# Substitutions in a minibinder against a Streptomyces restriction endonuclease

The target is a restriction endonuclease from Streptomyces, possibly a single domain of it.

Target sequence: MKATDPQGRRWVIQCKRRKDGWSGSAVGAPDLYVLNGTGRQVHNGDVLVMLTNGRFSQPAVEFASSQHLHLVDRHLLAQWASGSRPLWELLRAVPPPRKQSSLS

Starting binder: MSKEELEILEKVIEAFMDVFEDFSDKEKERIRYMAKIMLERLIIGEITFIDDDGKVYELRKVN

Backbone model:
């Protein structure tokens, strides 16, 4: 007996740990280049996620947006850890850039 | 779930918990529980997990 996601999506989830958390060096675009390439070509991933207990550089955020990679920084991990929202909801709810996004 | 699949799942959870090293013990406990539930549900398809060292784990639930 098998049970499948109705869409059958393949998830590729990669973690990048930062010793100093948010205060450490940002996860840069080169790490996302690697995830994007290997995640799609080697692992045939449909949903590509990079997780860190730190932050992402602006070039990394821009690249992820252009290639539809999901980024989870320390702030989003903390929201998940508090139990306020399930992770799949947080990934789907990442808003596009807007004038009033400062409320987050 | 087979013994091999359970062993891989536990290794993935331990590798995943490395990114929460600086979180409180209560946050870590909650995340470990939620991560297990999430990964078990996502295994219905296929999951590739890549840890901080670049080691690749393949999670696939088959009959």
């Amino acid at each position: 007996m098998k049970a499948t996601d109705p869409q059958g999506r393949r998830w590729v989830i990669q973690c990048k740990r930062r010793k100093d958390g948010w205060s450490g060096s940002a996860v840069g675009a080169p790490d996302l280049y690697v995830l994007n390439g290997t995640g799609r070509q080697v692992h045939n991933g449909d949903v590509l996620v990079m997780l860190t207990n730190g932050r992402f550089s602006q070039p990394a955020v821009e690249f992820a947006s252009s290639q539809h990679l999901h980024l989870v920084d320390r702030h989003l991990l903390a929201q998940w850890a508090s139990g306020s929202r399930p992770l799949w909801e947080l990934l789907r709810a990442v808003p596009p850039p807007r004038k009033q996004s400062s409320l987050s | 779930m087979s013994k091999e699949e359970l062993e891989i799942l536990e290794k993935v959870i331990e590798a995943f918990m490395d990114v929460f090293e600086d979180f409180s013990d209560k946050e870590k406990e909650r995340i470990r529980y939620m991560a297990k539930i999430m990964l078990e549900r996502l295994i219905i398809g296929e999951i590739t997990f890549i840890d901080d060292d670049g080691k690749v784990y393949e999670l696939r639930k088959v009959n």

Every structure and binding outcome here is a computed prediction, and none comes from an assay.

## 1. Asp22Tyr and Phe23Ala

Placed in the starting binder, our first incumbent, these substitutions shift predicted binding unfavorably. In the binder's loop, Asp22 forms a salt bridge with target Arg74, while Phe23 rests against target Arg74, Leu77, Ala78 and Ala81. The mutant cannot be placed reliably, so the cause is unclear.

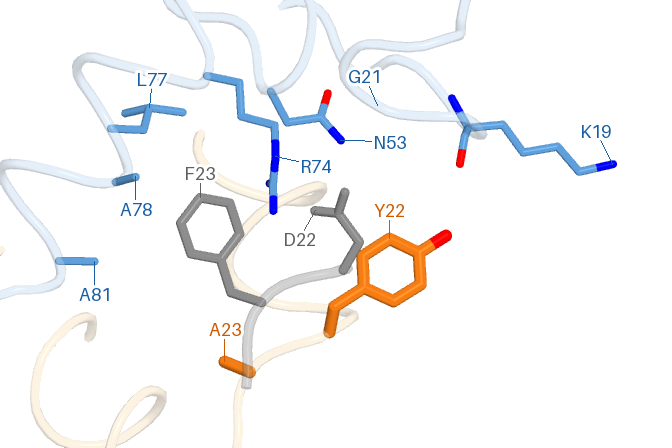
Asp22Tyr and Phe23Ala overlaid on the earlier pose near target Arg74 and Leu77, with old side chains gray, new ones orange and target residues blue. Each close-up shows one of several predicted models, with close polar atoms joined by dashes; the description keeps to bonds found in a majority of the models.

## 2. Met34Lys and Val62Asn

The predicted effect on binding is positive. In the binder's second helix, Met34 lies against target Trp80. Lysine keeps that contact and adds hydrogen bonds to the backbone of target Trp80 and Gly83. These plausibly help, though neither substitution is tested alone. Position 62 makes no lasting contact either way. Both substitutions join the incumbent.

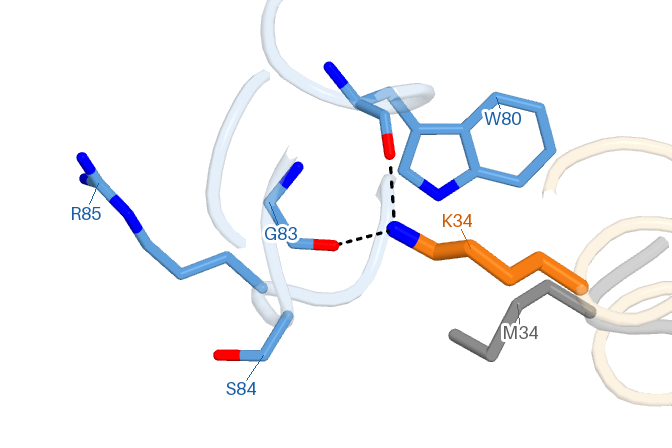
Met34Lys beside target Trp80 and Gly83.

## 3. Ile31Lys and Phe49Leu

This mutant's affinity is estimated to be far below the incumbent's, and its pose is uncertain. The binder's helical Ile31 covers target Trp80 and Ala81, and Phe49, in its first strand, meets target Ile13 and Cys15. Adding charge to one nonpolar patch or removing bulk from the other could be responsible.

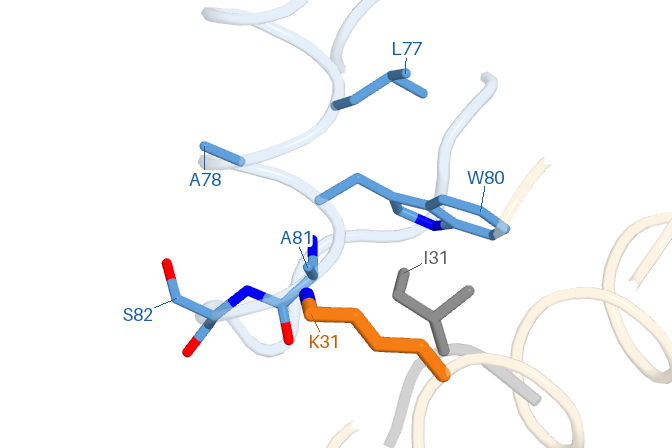
Ile31Lys overlaid on the earlier pose near target Trp80 and Ala81.

## 4. Asp22Gln and Asp52Val

Given these substitutions, the mutant is expected to fall far short of the incumbent. Binder Asp22 bonds with target Asn53 and Arg74. Binder Asp52, also in a loop, touches target Lys16 and hydrogen-bonds to target Arg17's backbone. No dependable pose emerges, but removing two acids beside basic residues may be costly.

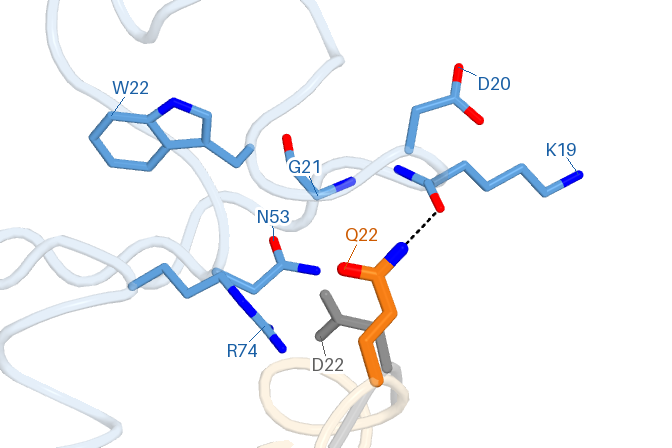
Asp22Gln near target Asn53 and Arg74.

## 5. Val19Ser and Phe49Leu

My read on this prediction is a probable large loss in affinity. Val19, in the binder's first helix, contacts target Cys15 and Arg17, whereas serine only grazes the surface. Binder Leu49 keeps target Ile13 but loses Cys15. Together they uncover that cysteine, a plausible reason for the loss.

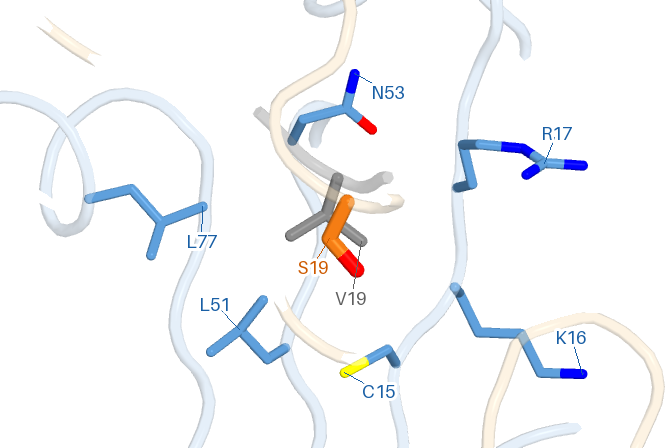
Val19Ser near target Cys15 and Arg17.

## 6. Arg30Ile

This substitution leaves predicted binding about where it was. In the binder's second helix, arginine donates a hydrogen bond to target Ala81's backbone. Isoleucine offers nonpolar contact with the same residue, apparently an even trade. The incumbent keeps Arg30.

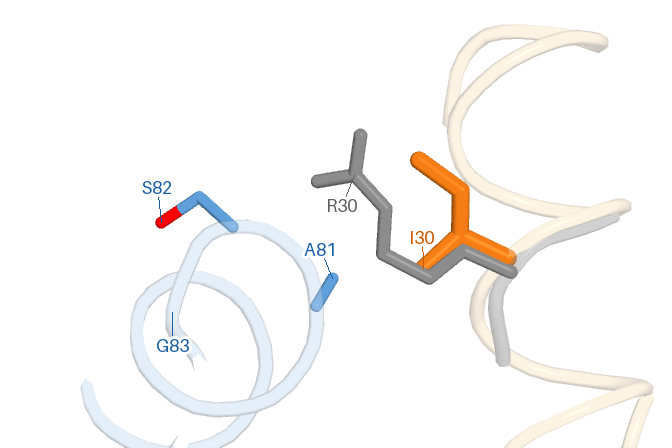
Arg30Ile beside target Ala81.

## 7. Phe23Ser

The predicted effect is neutral. Serine gives up all the ring's contacts, and binder Asp22 loses its salt bridge. However, binder Val19 and Phe20 now reach target Leu77 and Ala81 respectively, which may compensate. The incumbent stands.

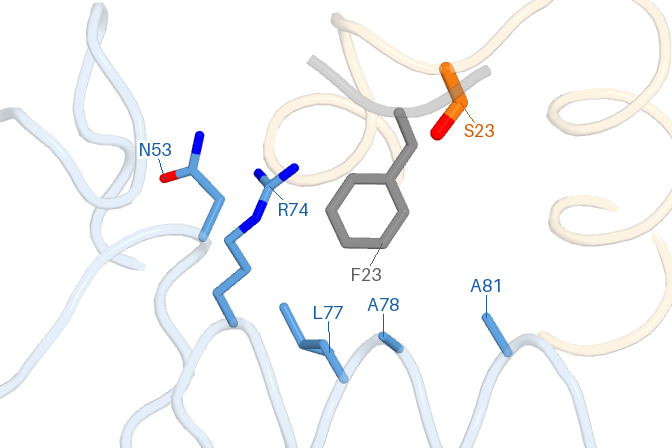
Phe23Ser near target Arg74, Leu77 and Ala81.

## 8. Val19Trp and Thr48Gly

Affinity is estimated to be much lower than the incumbent's, with no trustworthy pose. Binder Thr48 pairs its backbone with target Trp11 and Ile13 and touches target Val12 and His43. Flexible glycine could loosen that strand, or tryptophan could crowd the space beside target Cys15.

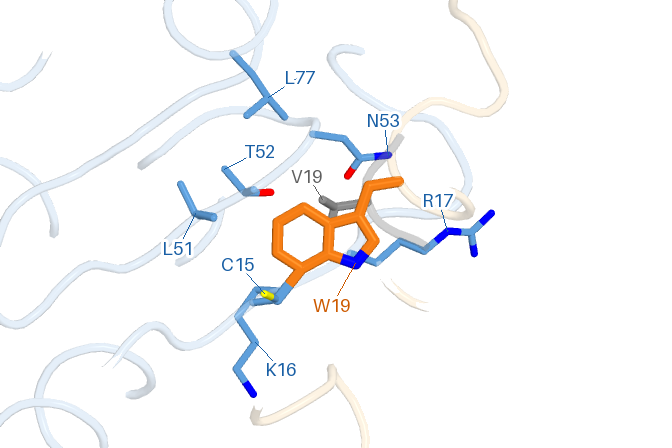
Val19Trp near target Cys15 and Arg17.

## 9. Lys34Arg and Met38Leu

This mutant is expected to roughly equal the incumbent, which stays. Binder Arg34 still donates backbone hydrogen bonds, now to target Trp80 and Arg85. One helical turn along, binder Met38 touches target Trp80, Leu87 and Trp88, while leucine reaches only Trp88. Both may be tolerated, or their effects may cancel.

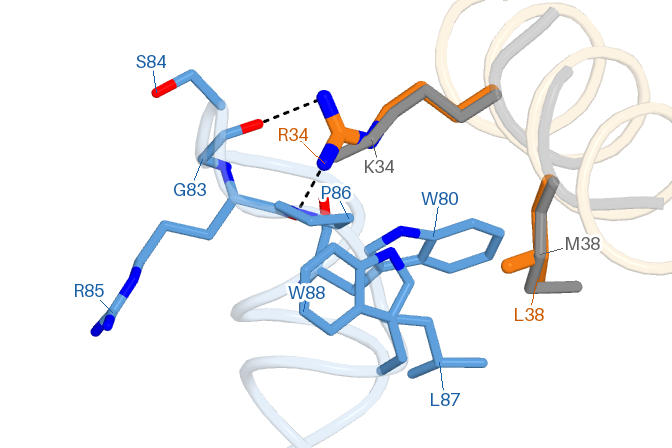
Lys34Arg and Met38Leu near target Trp80, Arg85 and Trp88.

## 10. Phe23Glu

I read this prediction as no real difference, so Phe23 remains. Glutamate finds no steady partner, even with target Arg74 nearby. As with serine, binder Val19 and Phe20 gain contacts, suggesting that neighbors can cover for the ring.

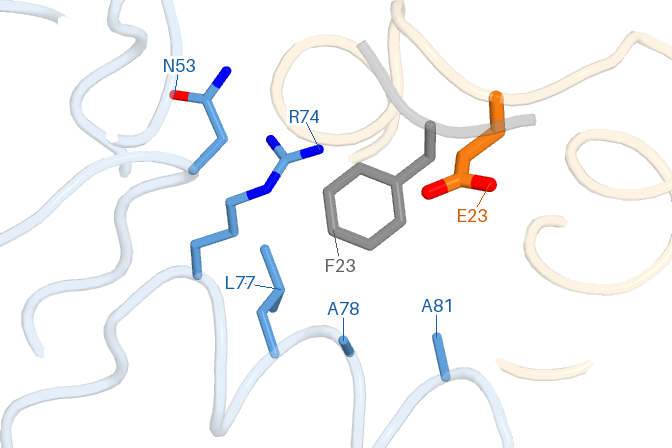
Phe23Glu near target Arg74 and Leu77.

## 11. Ile50Glu and Asp52Asn

These substitutions shift predicted binding very unfavorably. Like isoleucine, binder Glu50 pairs its backbone with target Ile13 and Cys15, and it adds a hydrogen bond to target Gln14. Binder Asn52 keeps target Arg17 but loses Lys16. So small a contact change hardly explains the result. Glutamate's weaker strand preference or the lost charge at 52 may contribute.

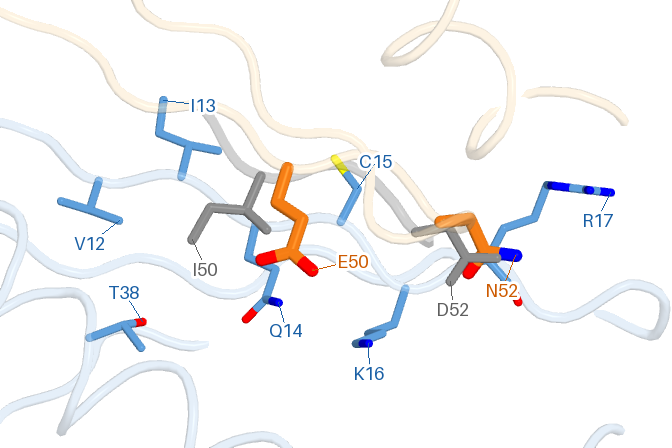
Ile50Glu and Asp52Asn along target Gln14, Lys16 and Arg17.

## 12. Ile47Leu

The predicted effect is strongly positive. In the binder's first strand, Ile47 only brushes target Trp11 and Ile13, whereas leucine sits firmly against both. The two are isomers, but leucine branches farther from the backbone, which probably fits this nonpolar patch better. This mutant becomes the incumbent.

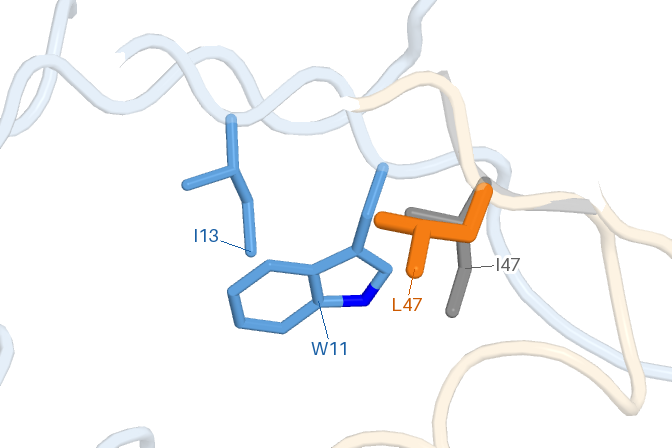
Ile47Leu beside target Trp11 and Ile13.

## 13. Ile31Leu and Met38Phe

Affinity is estimated to be lower than the new incumbent's. Binder Leu31 retains isoleucine's contacts with target Trp80 and Ala81. Binder Phe38 adds target Trp11, Ile13 and Trp80 to methionine's Leu87 and Trp88. More contact need not mean a better fit, and the rigid ring may crowd this site.

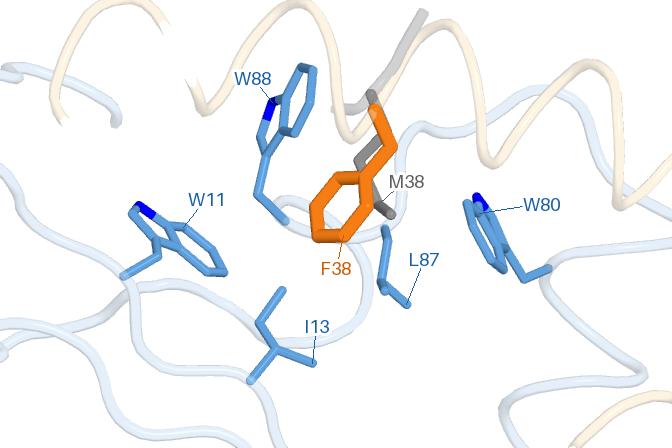
Met38Phe among target Trp11, Trp80 and Trp88.

## 14. Leu42Gly

Given this substitution, the mutant is expected to fall short of the incumbent. Leu42, late in the binder's second helix, lies against target Trp11 and Pro97. Glycine loses both, and binder Arg41 leaves target Trp88. Binder Ile44 picks up target Trp11, apparently too little to offset the lost packing and glycine's poor helix preference.

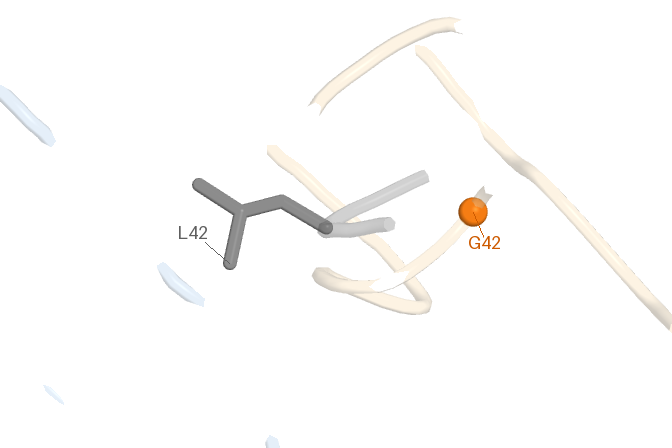
Leu42Gly, with the old binder overlaid on the new pose and no target residue near enough to draw.

## 15. Ile31Leu and Leu42Gly

My read on this prediction is a probable loss in affinity. Binder Leu31 preserves its contacts, while Gly42 again abandons target Trp11 and Pro97. Glycine is unfavorable alone, so it is the likelier cause.

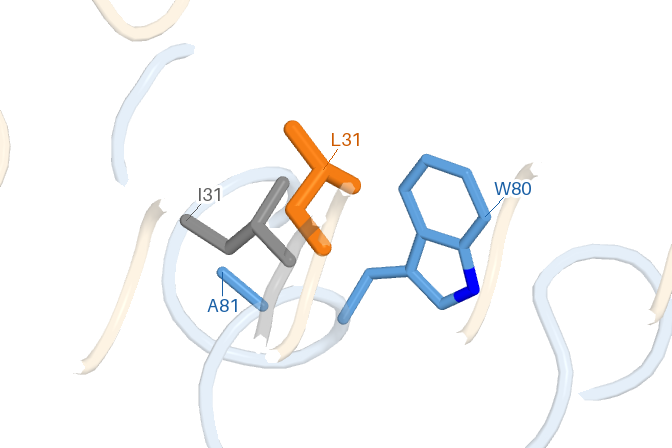
Ile31Leu beside target Trp80 and Ala81.

## 16. Val56Leu

This substitution leaves predicted binding essentially unchanged. From the binder's second strand, both side chains touch target His43, and the extra carbon finds no new partner. The incumbent keeps Val56.

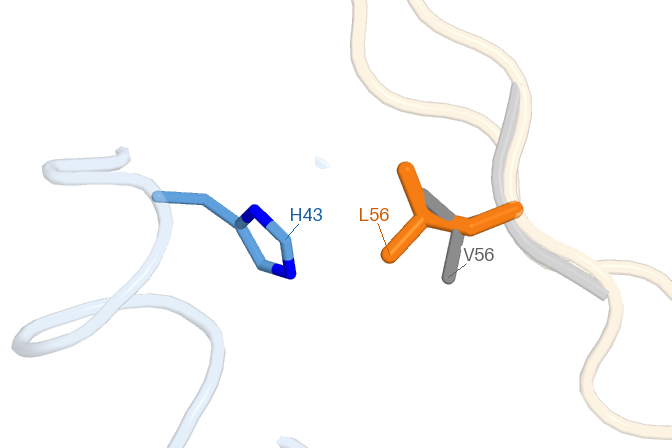
Val56Leu beside target His43.

## 17. Ile31Leu

The predicted effect is neutral, and Ile31 stays. Either side chain covers target Trp80 and Ala81. This points to Phe38 as the liability in mutant 13 and supports Gly42 as the one in mutant 15.

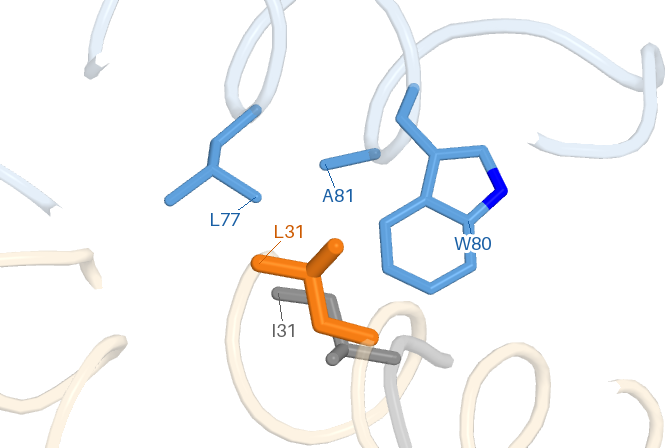
Ile31Leu near target Leu77, Trp80 and Ala81.

## 18. Arg41Glu and Leu47Gln

Affinity is estimated to be far below the incumbent's. The binder's helical Arg41 touches target Trp88 and Lys99 and hydrogen-bonds to target Pro97's backbone. Glutamate removes a like-charge pairing with that lysine but retains only a glancing contact with the tryptophan. Binder Gln47 hydrogen-bonds to target Trp11 but loses Ile13, and binder Glu46 loses its backbone pairing. Lost packing at either site could be responsible.

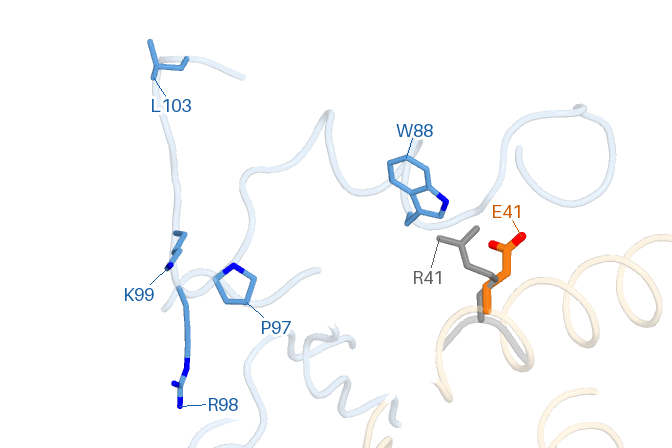
Arg41Glu near target Trp88, Pro97 and Lys99.

## 19. Asp22Ser and Arg30Leu

This mutant is expected to fall short of the incumbent. Binder Ser22 cannot form the salt bridge to target Arg74, and Leu30 gives up arginine's hydrogen bonds to the backbone of target Ala81 and Gly83. Similar losses were tolerated separately in mutants 6 and 7, so the combination may matter.

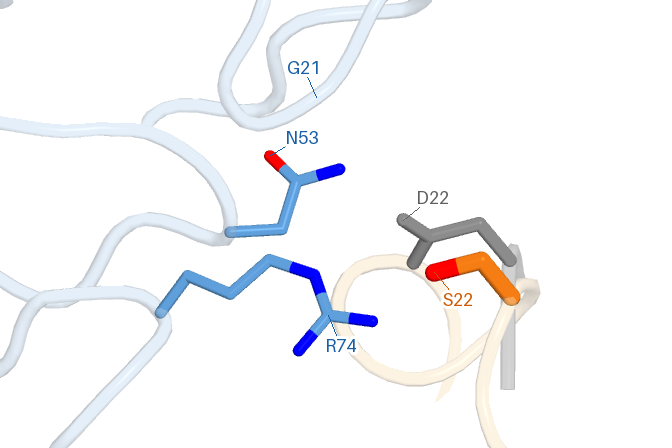
Asp22Ser near target Asn53 and Arg74.

## The final design and what the target wants

The best design is mutant 12, which carries Met34Lys, Ile47Leu and Val62Asn. It has a confidently modeled interface and is predicted to bind far better than the starting binder.

Final binder: MSKEELEILEKVIEAFMDVFEDFSDKEKERIRYKAKIMLERLIIGELTFIDDDGKVYELRKNN

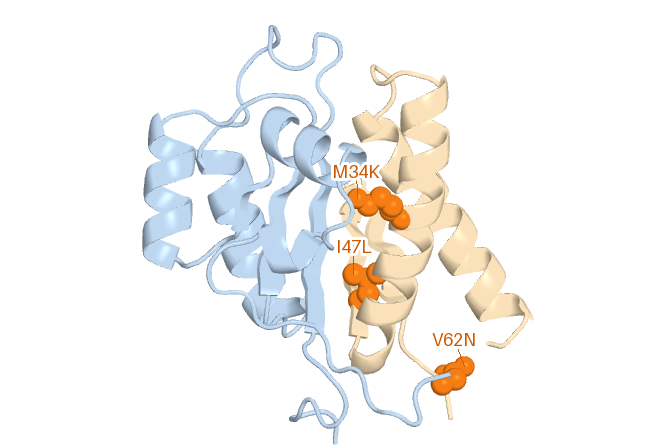
The final complex, with the target pale blue, the binder pale orange and side chains that differ from the start as orange spheres.

The predictions favor a binder strand that pairs, through positions 46, 48 and 50, with target Trp11, Ile13 and Cys15. Leucine at binder position 47 gives the clearest gain, and Leu42 is worth keeping against target Trp11 and Pro97. Binder Phe16, Val19, Phe20 and Phe49 supply nonpolar cover around target Cys15, Leu77 and Trp80, although none is tested alone.

Along the binder's second helix, the predictions favor isoleucine or leucine at 31, a long hydrogen-bond donor such as lysine or arginine at 34, and methionine or perhaps leucine at 38. Paired substitutions also suggest keeping binder Arg41 near target Trp88, and binder Asp22 and Asp52 near the target's basic residues. Binder positions 23, 30 and 56 tolerate the single substitutions tried.

The predictions argue most directly against glycine at binder position 42 and phenylalanine at 38. Mutants that put glycine or polar residues into the paired strand, or shrink Phe49, also fare badly, though each carries a second substitution that may share the blame.